# Mutating a minibinder against an Xcc1710-like domain

The target is an Xcc1710-like domain-containing protein from Alcaligenaceae.

Target sequence: MLLQKENNPHLNTITAYGDDYVEINREKHHQSIWFMPEGTVQPLAITSVSQITPDTLRMLAGLDNVKQDPMAFLDGAAQVLPDNAPEVVLIGTGQRQQMLHPSLSVELLRLRIGVEVMDTSAAARTYNILMSEGRRVVAALLI

Starting binder sequence: SPSPSERAFNALVFMLMYYVEKYDFDEEIMEKLRNAMRDFLRRLEEAKSEEEALRITEEYTRIFLRLIEEYLQ

In silico complex, binder last:
């Protein structure tokens, strides 16, 4: 009896995690990574939260090629996002939860892109939930 | 990858977003920020090199900070 059809085999699914790895589609990763439900798992050359910059968050959100409109911001007008912009950027901070300085997320939050920060094991569980709900999530997991 | 002037531009805009969200500026300061932004963007459009764009961006970063600091006193 098939109770639910929840997984697309082409989606990145976290299948296990440990103190020094995250397993995606049964492949272990021992270095920091970032990924979306679709596409390849990308290496992330960041090992601690202190290395995260506004440019890091822009890259994760897919905004590197989106021209900012600072006049629209100062006029209080909404800025247009690309159609595939994420709903949330999810940051796993490693074995322990660490804080991201709130000022780093200001641009994304103004654009209505959520920024969620938690330890990597919690991020792994949260990612699978958001991915299974069909949400546009970008995960960045420090390992 | 963003160039040095693109990184400086993004940092400037990020700094403005931070202050405007944090301090709930009134229209007097907001209009000064808008006028400075119009001047900044005009000069960037006229820039003829990456190095000139970077220098203009650094100049206006200081101008924006001065405007904010004078208002917050």

All structures and binding effects described here are computed predictions, not experimental measurements.

## 1. Phe9Tyr and Phe14Asn

Model output for Phe9Tyr with Phe14Asn, both in the binder's first helix, is greatly improved binding. Phe9 rests on target Pro70, whereas Tyr9 only grazes Gln68 and Pro70. Phe14 lies against target Pro54, Ser103 and Leu104; the smaller Asn14 keeps Pro54 and hydrogen-bonds to the Ser103 backbone.

Binder Leu16, Met17 and Tyr18 now reach target Leu74, Val106 and His101, respectively, although binder Asn10 loses its hydrogen bond to Gln68. A compact amide may let the helix settle better, but neither mutation can be credited separately. This mutant becomes the running best.

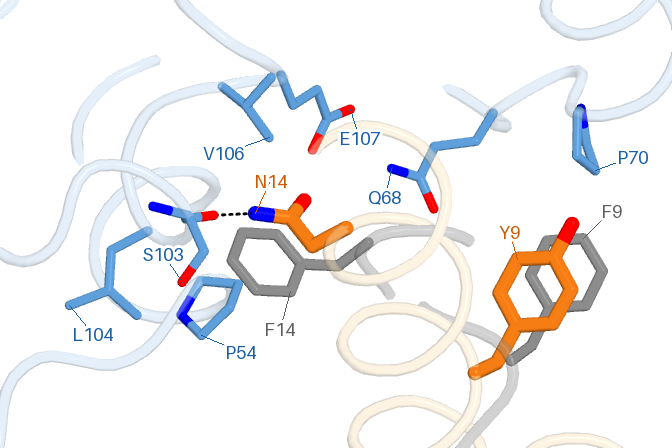
Phe14Asn and Phe9Tyr near target Pro54, Gln68, Pro70 and Ser103, with old side chains gray, new ones orange and target residues blue. Throughout, dashed lines are the polar contacts of just the one model drawn; the description keeps to bonds found in a majority of the models.

## 2. Leu16Lys, Met17Ile and Tyr18Phe

The combination of Leu16Lys, Met17Ile and Tyr18Phe is expected to come out far behind the running best, and it yields no reliable bound structure. In the running best, Leu16 touches target Leu74, Met17 spans Phe73, Val106, Glu107 and Arg110, and Tyr18 meets His101 and Ser103. The mutations put a charge beside a hydrophobic residue, introduce branching and remove a hydroxyl. Any of these could matter, and the set is discarded.

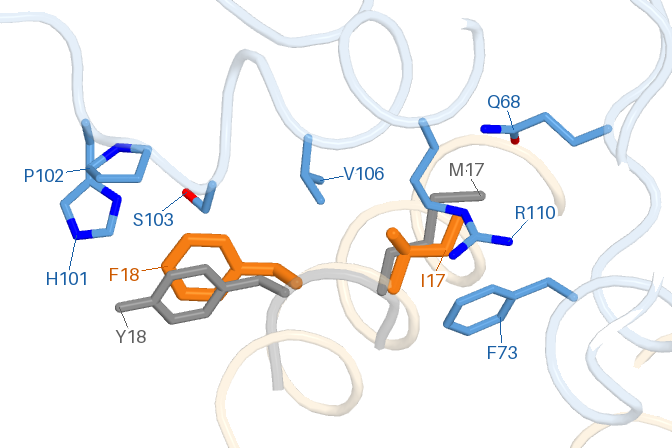
Met17Ile and Tyr18Phe, laid onto the earlier pose, near target Phe73, His101, Ser103 and Val106.

## 3. Val13Leu, Tyr18Leu and Glu21Gln

Under Val13Leu, Tyr18Leu and Glu21Gln, the predicted interaction is strongly disfavoured, and the binder cannot be placed with confidence. Val13 normally fits against target Gln68 and Pro70, where leucine may be too long. Position 18 gives up the ring that meets target His101 and Ser103, and position 21 loses the charge behind its salt bridge to target Arg110. The running best stands.

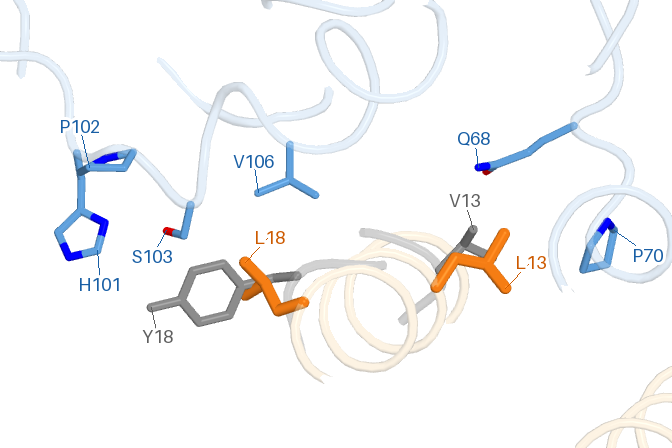
Tyr18Leu and Val13Leu beside target Gln68, Pro70, His101 and Ser103.

## 4. Arg7Glu and Asn14Phe

Predicted binding with Arg7Glu and Asn14Phe worsens sharply, leaving no dependable pose. Arg7 lies against target Asp55, which a glutamate would probably repel. Restoring phenylalanine at position 14 removes the amide that bonds to the target's Ser103 backbone. The result is consistent with a preference for Asn14, though the charge reversal confounds it, and neither mutation is kept.

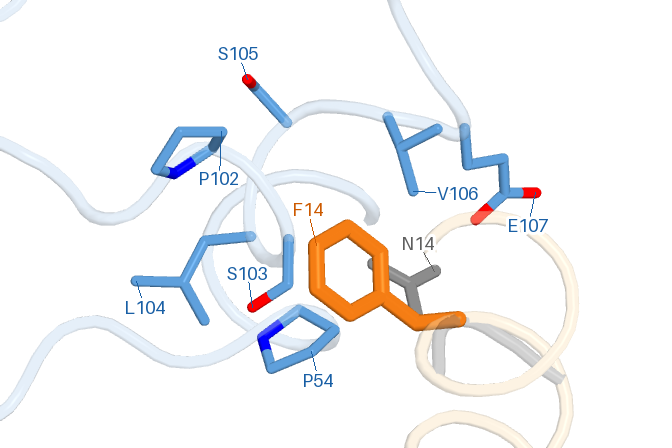
Asn14Phe, laid onto the earlier pose, near target Pro54, Ser103 and Leu104.

## 5. Leu33Gln and Leu41Tyr

For Leu33Gln with Leu41Tyr, in the binder's second helix, the model gives severely impaired binding. Gln33 still touches target Leu74, and Tyr41 adds Met71 to the leucine's contact with Pro70, so lost contacts do not explain the decline. A polar amide and a bulky ring may simply suit this hydrophobic surface less well than leucine. Both leucines stay.

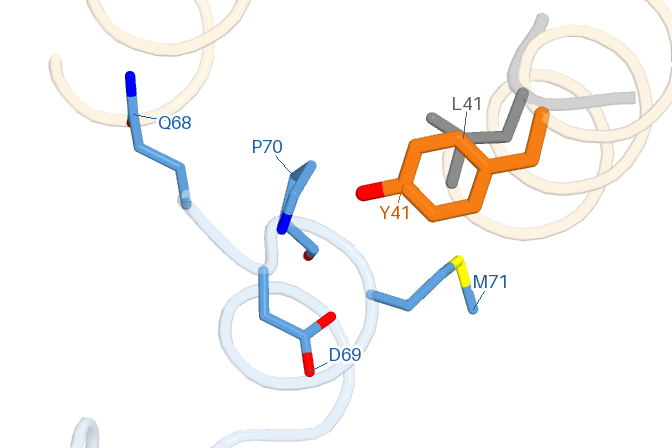
Leu41Tyr next to target Pro70 and Met71.

## 6. Leu44Tyr

Leu44Tyr should, by prediction, finish about level with the running best. Neither side chain at this second-helix position makes lasting contact with the target, which may be why the larger ring is tolerated. Binder Asn14 gains a hydrogen bond to target Gln68 and binder Leu41 reaches Met71, without evident benefit. The running best is unchanged.

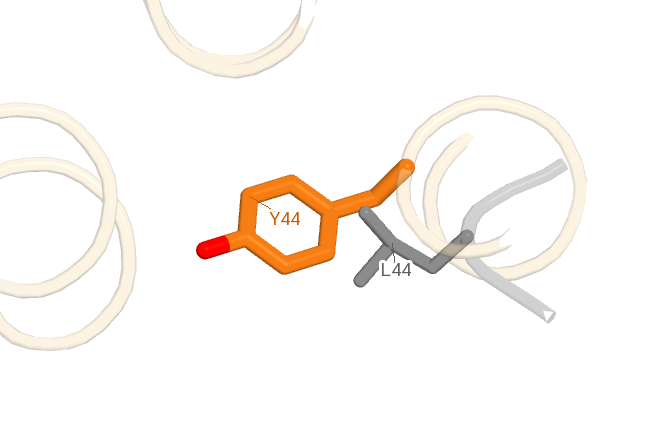
Leu44Tyr, with no target residue close enough to be drawn.

## 7. Arg34Met and Leu41His

With Arg34Met and Leu41His, the modelled interaction is heavily disfavoured. Arg34 lies along target Met71 and Leu74, hydrogen-bonds to the Leu74 backbone and forms a salt bridge with Asp75. Methionine touches all these residues but can supply neither polar interaction, a plausible cause of the decline. His41 remains on target Pro70, though it is more polar than leucine, and binder Leu16 loses Leu74. The pair is rejected.

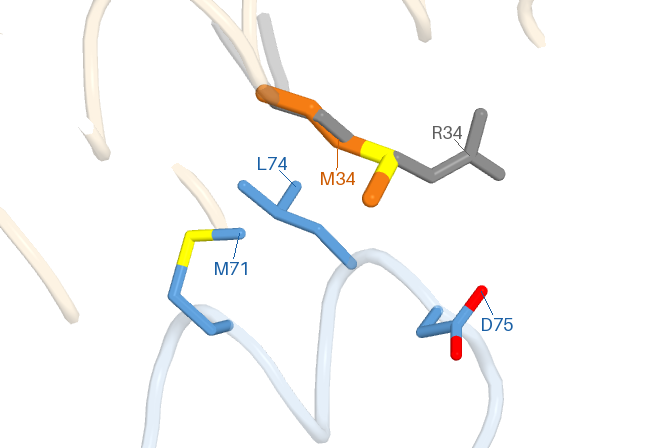
Arg34Met against target Met71, Leu74 and Asp75.

## 8. Tyr19Lys, Leu44Tyr and Glu45Asp

Computed binding with Tyr19Lys, Leu44Tyr and Glu45Asp improves. Binder positions 19 and 45 have no persistent target contact before or after, and Tyr44 only brushes target Lys67. The bond from binder Asn14 to target Gln68 and the contact of binder Leu41 with Met71 reappear, but both also accompany Leu44Tyr alone, which brings no gain. The contacts therefore leave the improvement unexplained. All three mutations enter the running best.

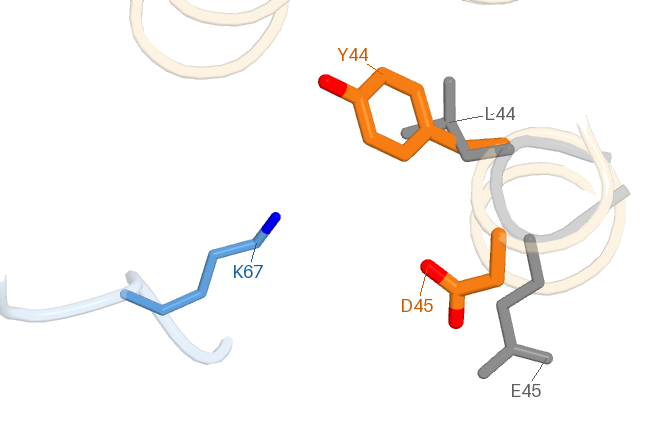
Leu44Tyr and Glu45Asp near target Lys67.

## 9. Arg7Glu, Val13Ile and Val20Leu

The model returns much weaker binding for Arg7Glu, Val13Ile and Val20Leu. Glu7 scarcely reaches target Asp55, Ile13 keeps Pro70 but loses Gln68, and Leu20 stays on Phe73. Binder Asn10 gains packing against Asp55, but Asn14 loses its bond to target Gln68 and Leu16 leaves Leu74. Charge repulsion, or larger side chains propping the first helix away, could be responsible. None is retained.

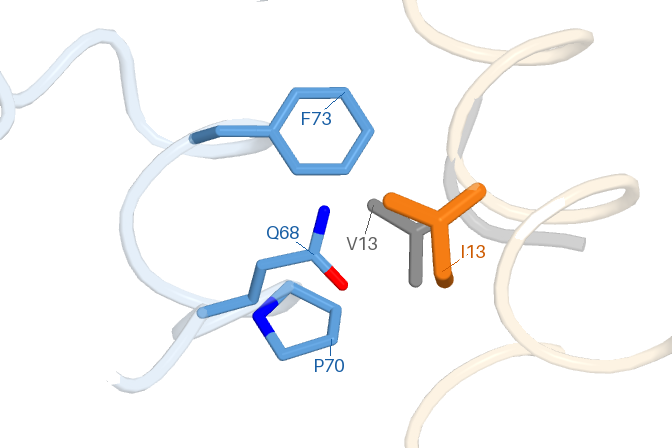
Val13Ile beside target Gln68, Pro70 and Phe73.

## 10. Tyr9His, Arg34Thr and Met37Val

A mutant carrying Tyr9His, Arg34Thr and Met37Val is predicted to fall far behind the running best, with no credible pose. In the running best, Tyr9 now lies on target Lys67 and hydrogen-bonds to the Gln68 backbone, while Met37 covers Pro70, Met71 and Leu74. Every replacement is shorter and may fail to reach its partners, and threonine cannot reproduce the salt bridge from Arg34 to target Asp75. The mutant is set aside.

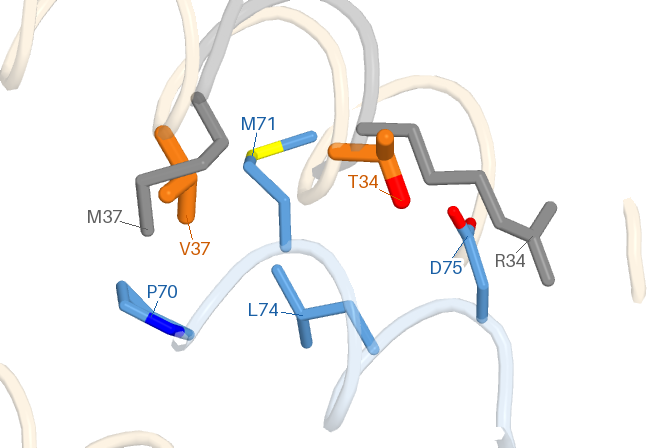
Met37Val and Arg34Thr near target Pro70, Met71, Leu74 and Asp75.

## 11. Asn10Tyr, Met17His and Met30Tyr

Under Asn10Tyr, Met17His and Met30Tyr, interaction is expected to be strongly disfavoured, and the binder's placement is uncertain. Asn10 hydrogen-bonds to target Asp55 and lies against Arg58, Met17 occupies the patch around Phe73 and Val106, and Met30 touches Leu74. Rigid rings may fit these sites poorly, and histidine also makes position 17 more polar. These mutations are dropped.

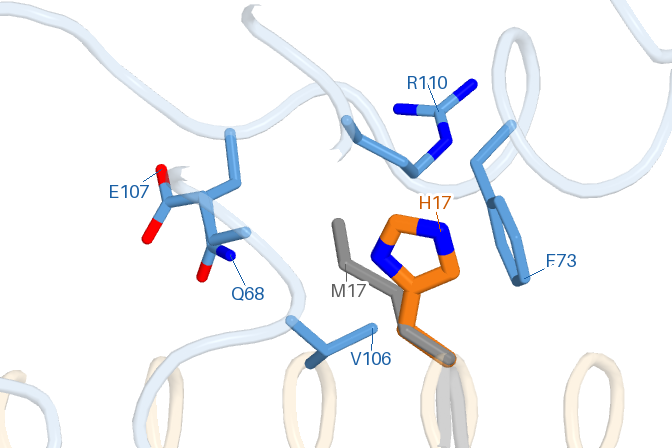
Met17His, laid onto the earlier pose, among target Phe73, Val106, Glu107 and Arg110.

## 12. Asn10Asp, Leu33Trp and Met37Leu

Modelled binding with Asn10Asp, Leu33Trp and Met37Leu deteriorates greatly, and no trustworthy complex emerges. Aspartate replaces the hydrogen-bond donor facing target Asp55 with a like charge. Tryptophan adds considerable bulk where Leu33 only skims target Leu74, and leucine may not follow the surface of Pro70, Met71 and Leu74 as the flexible Met37 does. The running best is kept.

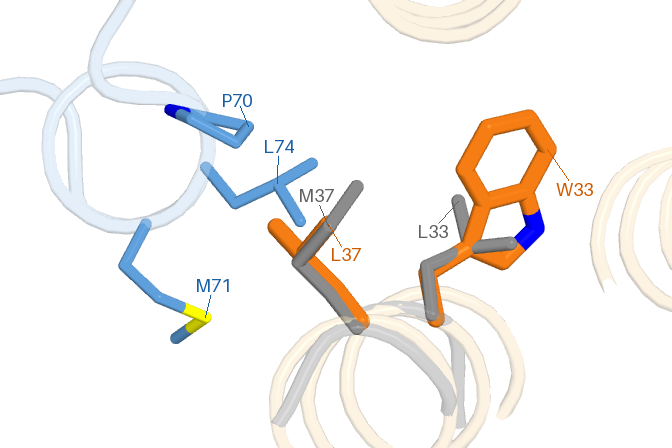
Met37Leu and Leu33Trp, laid onto the earlier pose, near target Pro70, Met71 and Leu74.

## 13. Met17Ile

Model output for Met17Ile alone is improved binding. Isoleucine retains target Phe73, Val106 and Arg110 while releasing Glu107. Binder Asn10 regains its hydrogen bond to target Gln68, Asn14 bonds to the Leu104 backbone and Tyr18 reaches Val106, although Met30 loses Leu74. A shorter hydrophobic side chain seems to seat the first helix more snugly, and this mutant becomes the running best.

The large decline in mutant 2, which also contains Met17Ile, thus more likely reflects Leu16Lys, Tyr18Phe or the combination, though the backgrounds differ.

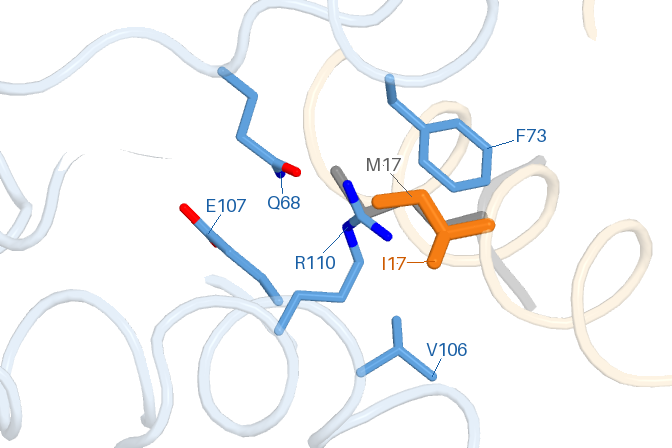
Met17Ile among target Phe73, Val106, Glu107 and Arg110.

## 14. Arg7Glu, Asn10Leu and Leu16Phe

Together, Arg7Glu, Asn10Leu and Leu16Phe are expected to trail the running best by a wide margin. The binder shifts on the target. Glu7 leaves target Asp55, and Leu10 rests on Lys67 in place of the asparagine's bonds to Asp55 and Gln68. Phe16 spreads from target Leu74 onto Pro70 and Phe73.

Binder Tyr9 loses its bond to the target's Gln68 backbone, and Asn14 moves from Pro54 to Arg58. The new packing apparently cannot replace the polar contacts that position the helix, and the mutant is discarded.

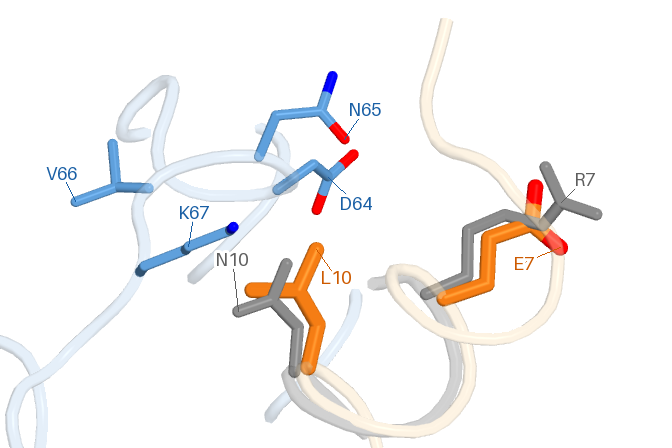
Asn10Leu and Arg7Glu, with the old binder laid onto the new pose, near target Asp64, Asn65, Val66 and Lys67.

## 15. Arg7Ile, Val13Ala and Glu21Asp

With Arg7Ile, Val13Ala and Glu21Asp, the computed interaction is strongly disfavoured. Ile7 hardly meets target Asp55, and Ala13 still touches Gln68 and Pro70 but offers less surface. Asp21 preserves the salt bridge to target Arg110 while losing the glutamate's contact with Phe73. Binder Asn10 also loses its bond to target Asp55 and its contact with Arg58. A new salt bridge from binder Asp45 to target Lys67 evidently does not compensate, and nothing is carried forward.

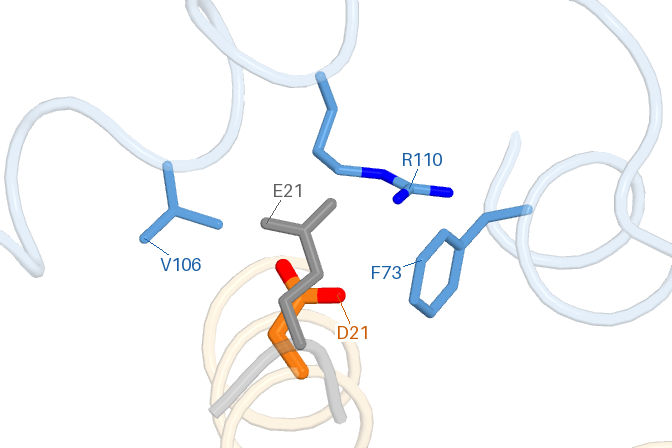
Glu21Asp near target Phe73, Val106 and Arg110.

## 16. Val13Asn

Predicted binding with Val13Asn worsens markedly. Asparagine touches target Gln68 and Pro70 just as valine does, while binder Glu21 slips off target Phe73. The likely cost is an amide shielded from water against a proline ring without gaining a hydrogen bond. Mutants with leucine, isoleucine or alanine here also fare poorly, though each carries other changes. Val13 stays.

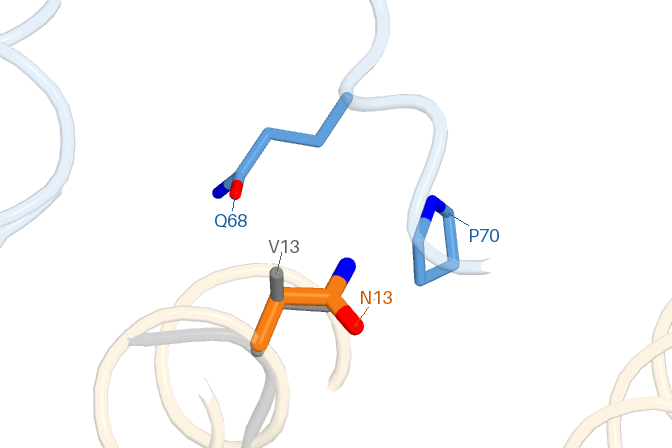
Val13Asn against target Gln68 and Pro70.

## 17. Glu6Lys, Leu16Ala and Leu33Asn

For Glu6Lys, Leu16Ala and Leu33Asn, the model indicates greatly impaired binding and no well-defined pose. Glu6 is at the fringe of target Asp55, where lysine might seem a reasonable partner. However, Leu16 rests on target Leu74 and Leu33 lightly touches it, so replacing both removes hydrophobic cover and may also loosen the binder's own fold. The mutant is not adopted.

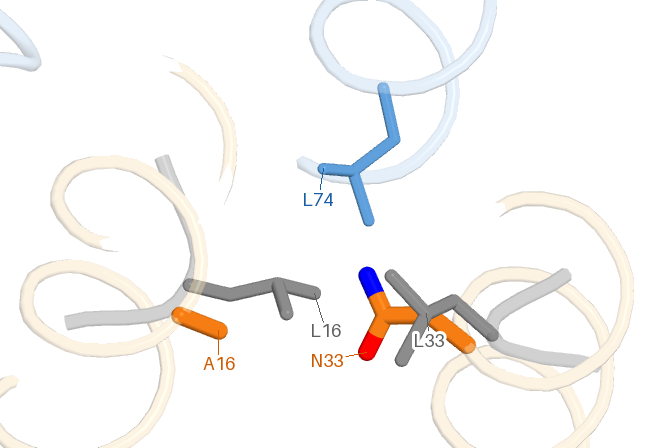
Leu16Ala and Leu33Asn near target Leu74.

## The resulting design and what the target favours

The overall best is mutant 13, which carries Phe9Tyr, Phe14Asn, Met17Ile, Tyr19Lys, Leu44Tyr and Glu45Asp. It is predicted to bind far better than the starting design, with a confidently modelled interface.

Final binder sequence: SPSPSERAYNALVNMLIYKVEKYDFDEEIMEKLRNAMRDFLRRYDEAKSEEEALRITEEYTRIFLRLIEEYLQ

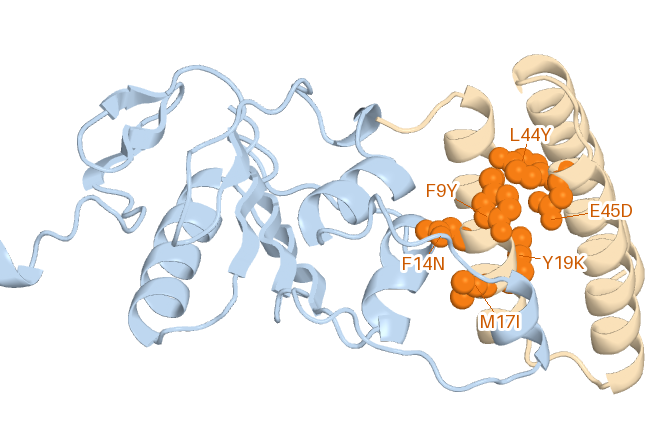
The whole final complex, with the target pale blue, the binder pale orange and side chains that differ from the start as orange spheres.

The predictions favour close hydrophobic packing on target Pro70, Met71, Phe73 and Leu74, supplied by binder Val13, Leu16, Ile17, Val20, Met37 and Leu41. Single mutations give the firmest evidence: valine is preferred to asparagine at position 13, and isoleucine to methionine at position 17.

Around this patch, the favoured binder offers polar partners. Its Asn10 bonds to target Asp55 and Gln68, Asn14 to Gln68 and the backbone of Ser103 and Leu104, and Tyr9 to the Gln68 backbone. Binder Tyr18 covers target His101, Pro102, Ser103 and Val106, while Glu21 and Arg34 form salt bridges with target Arg110 and Asp75, respectively.

Although the evidence comes mostly from combined mutations, the predictions argue against acidic residues at binder positions 7 and 10 facing target Asp55, against bulky or nonpolar replacements for Asn10 and Asn14, against removing the charges at 21 and 34, and against polar or oversized side chains on the hydrophobic patch.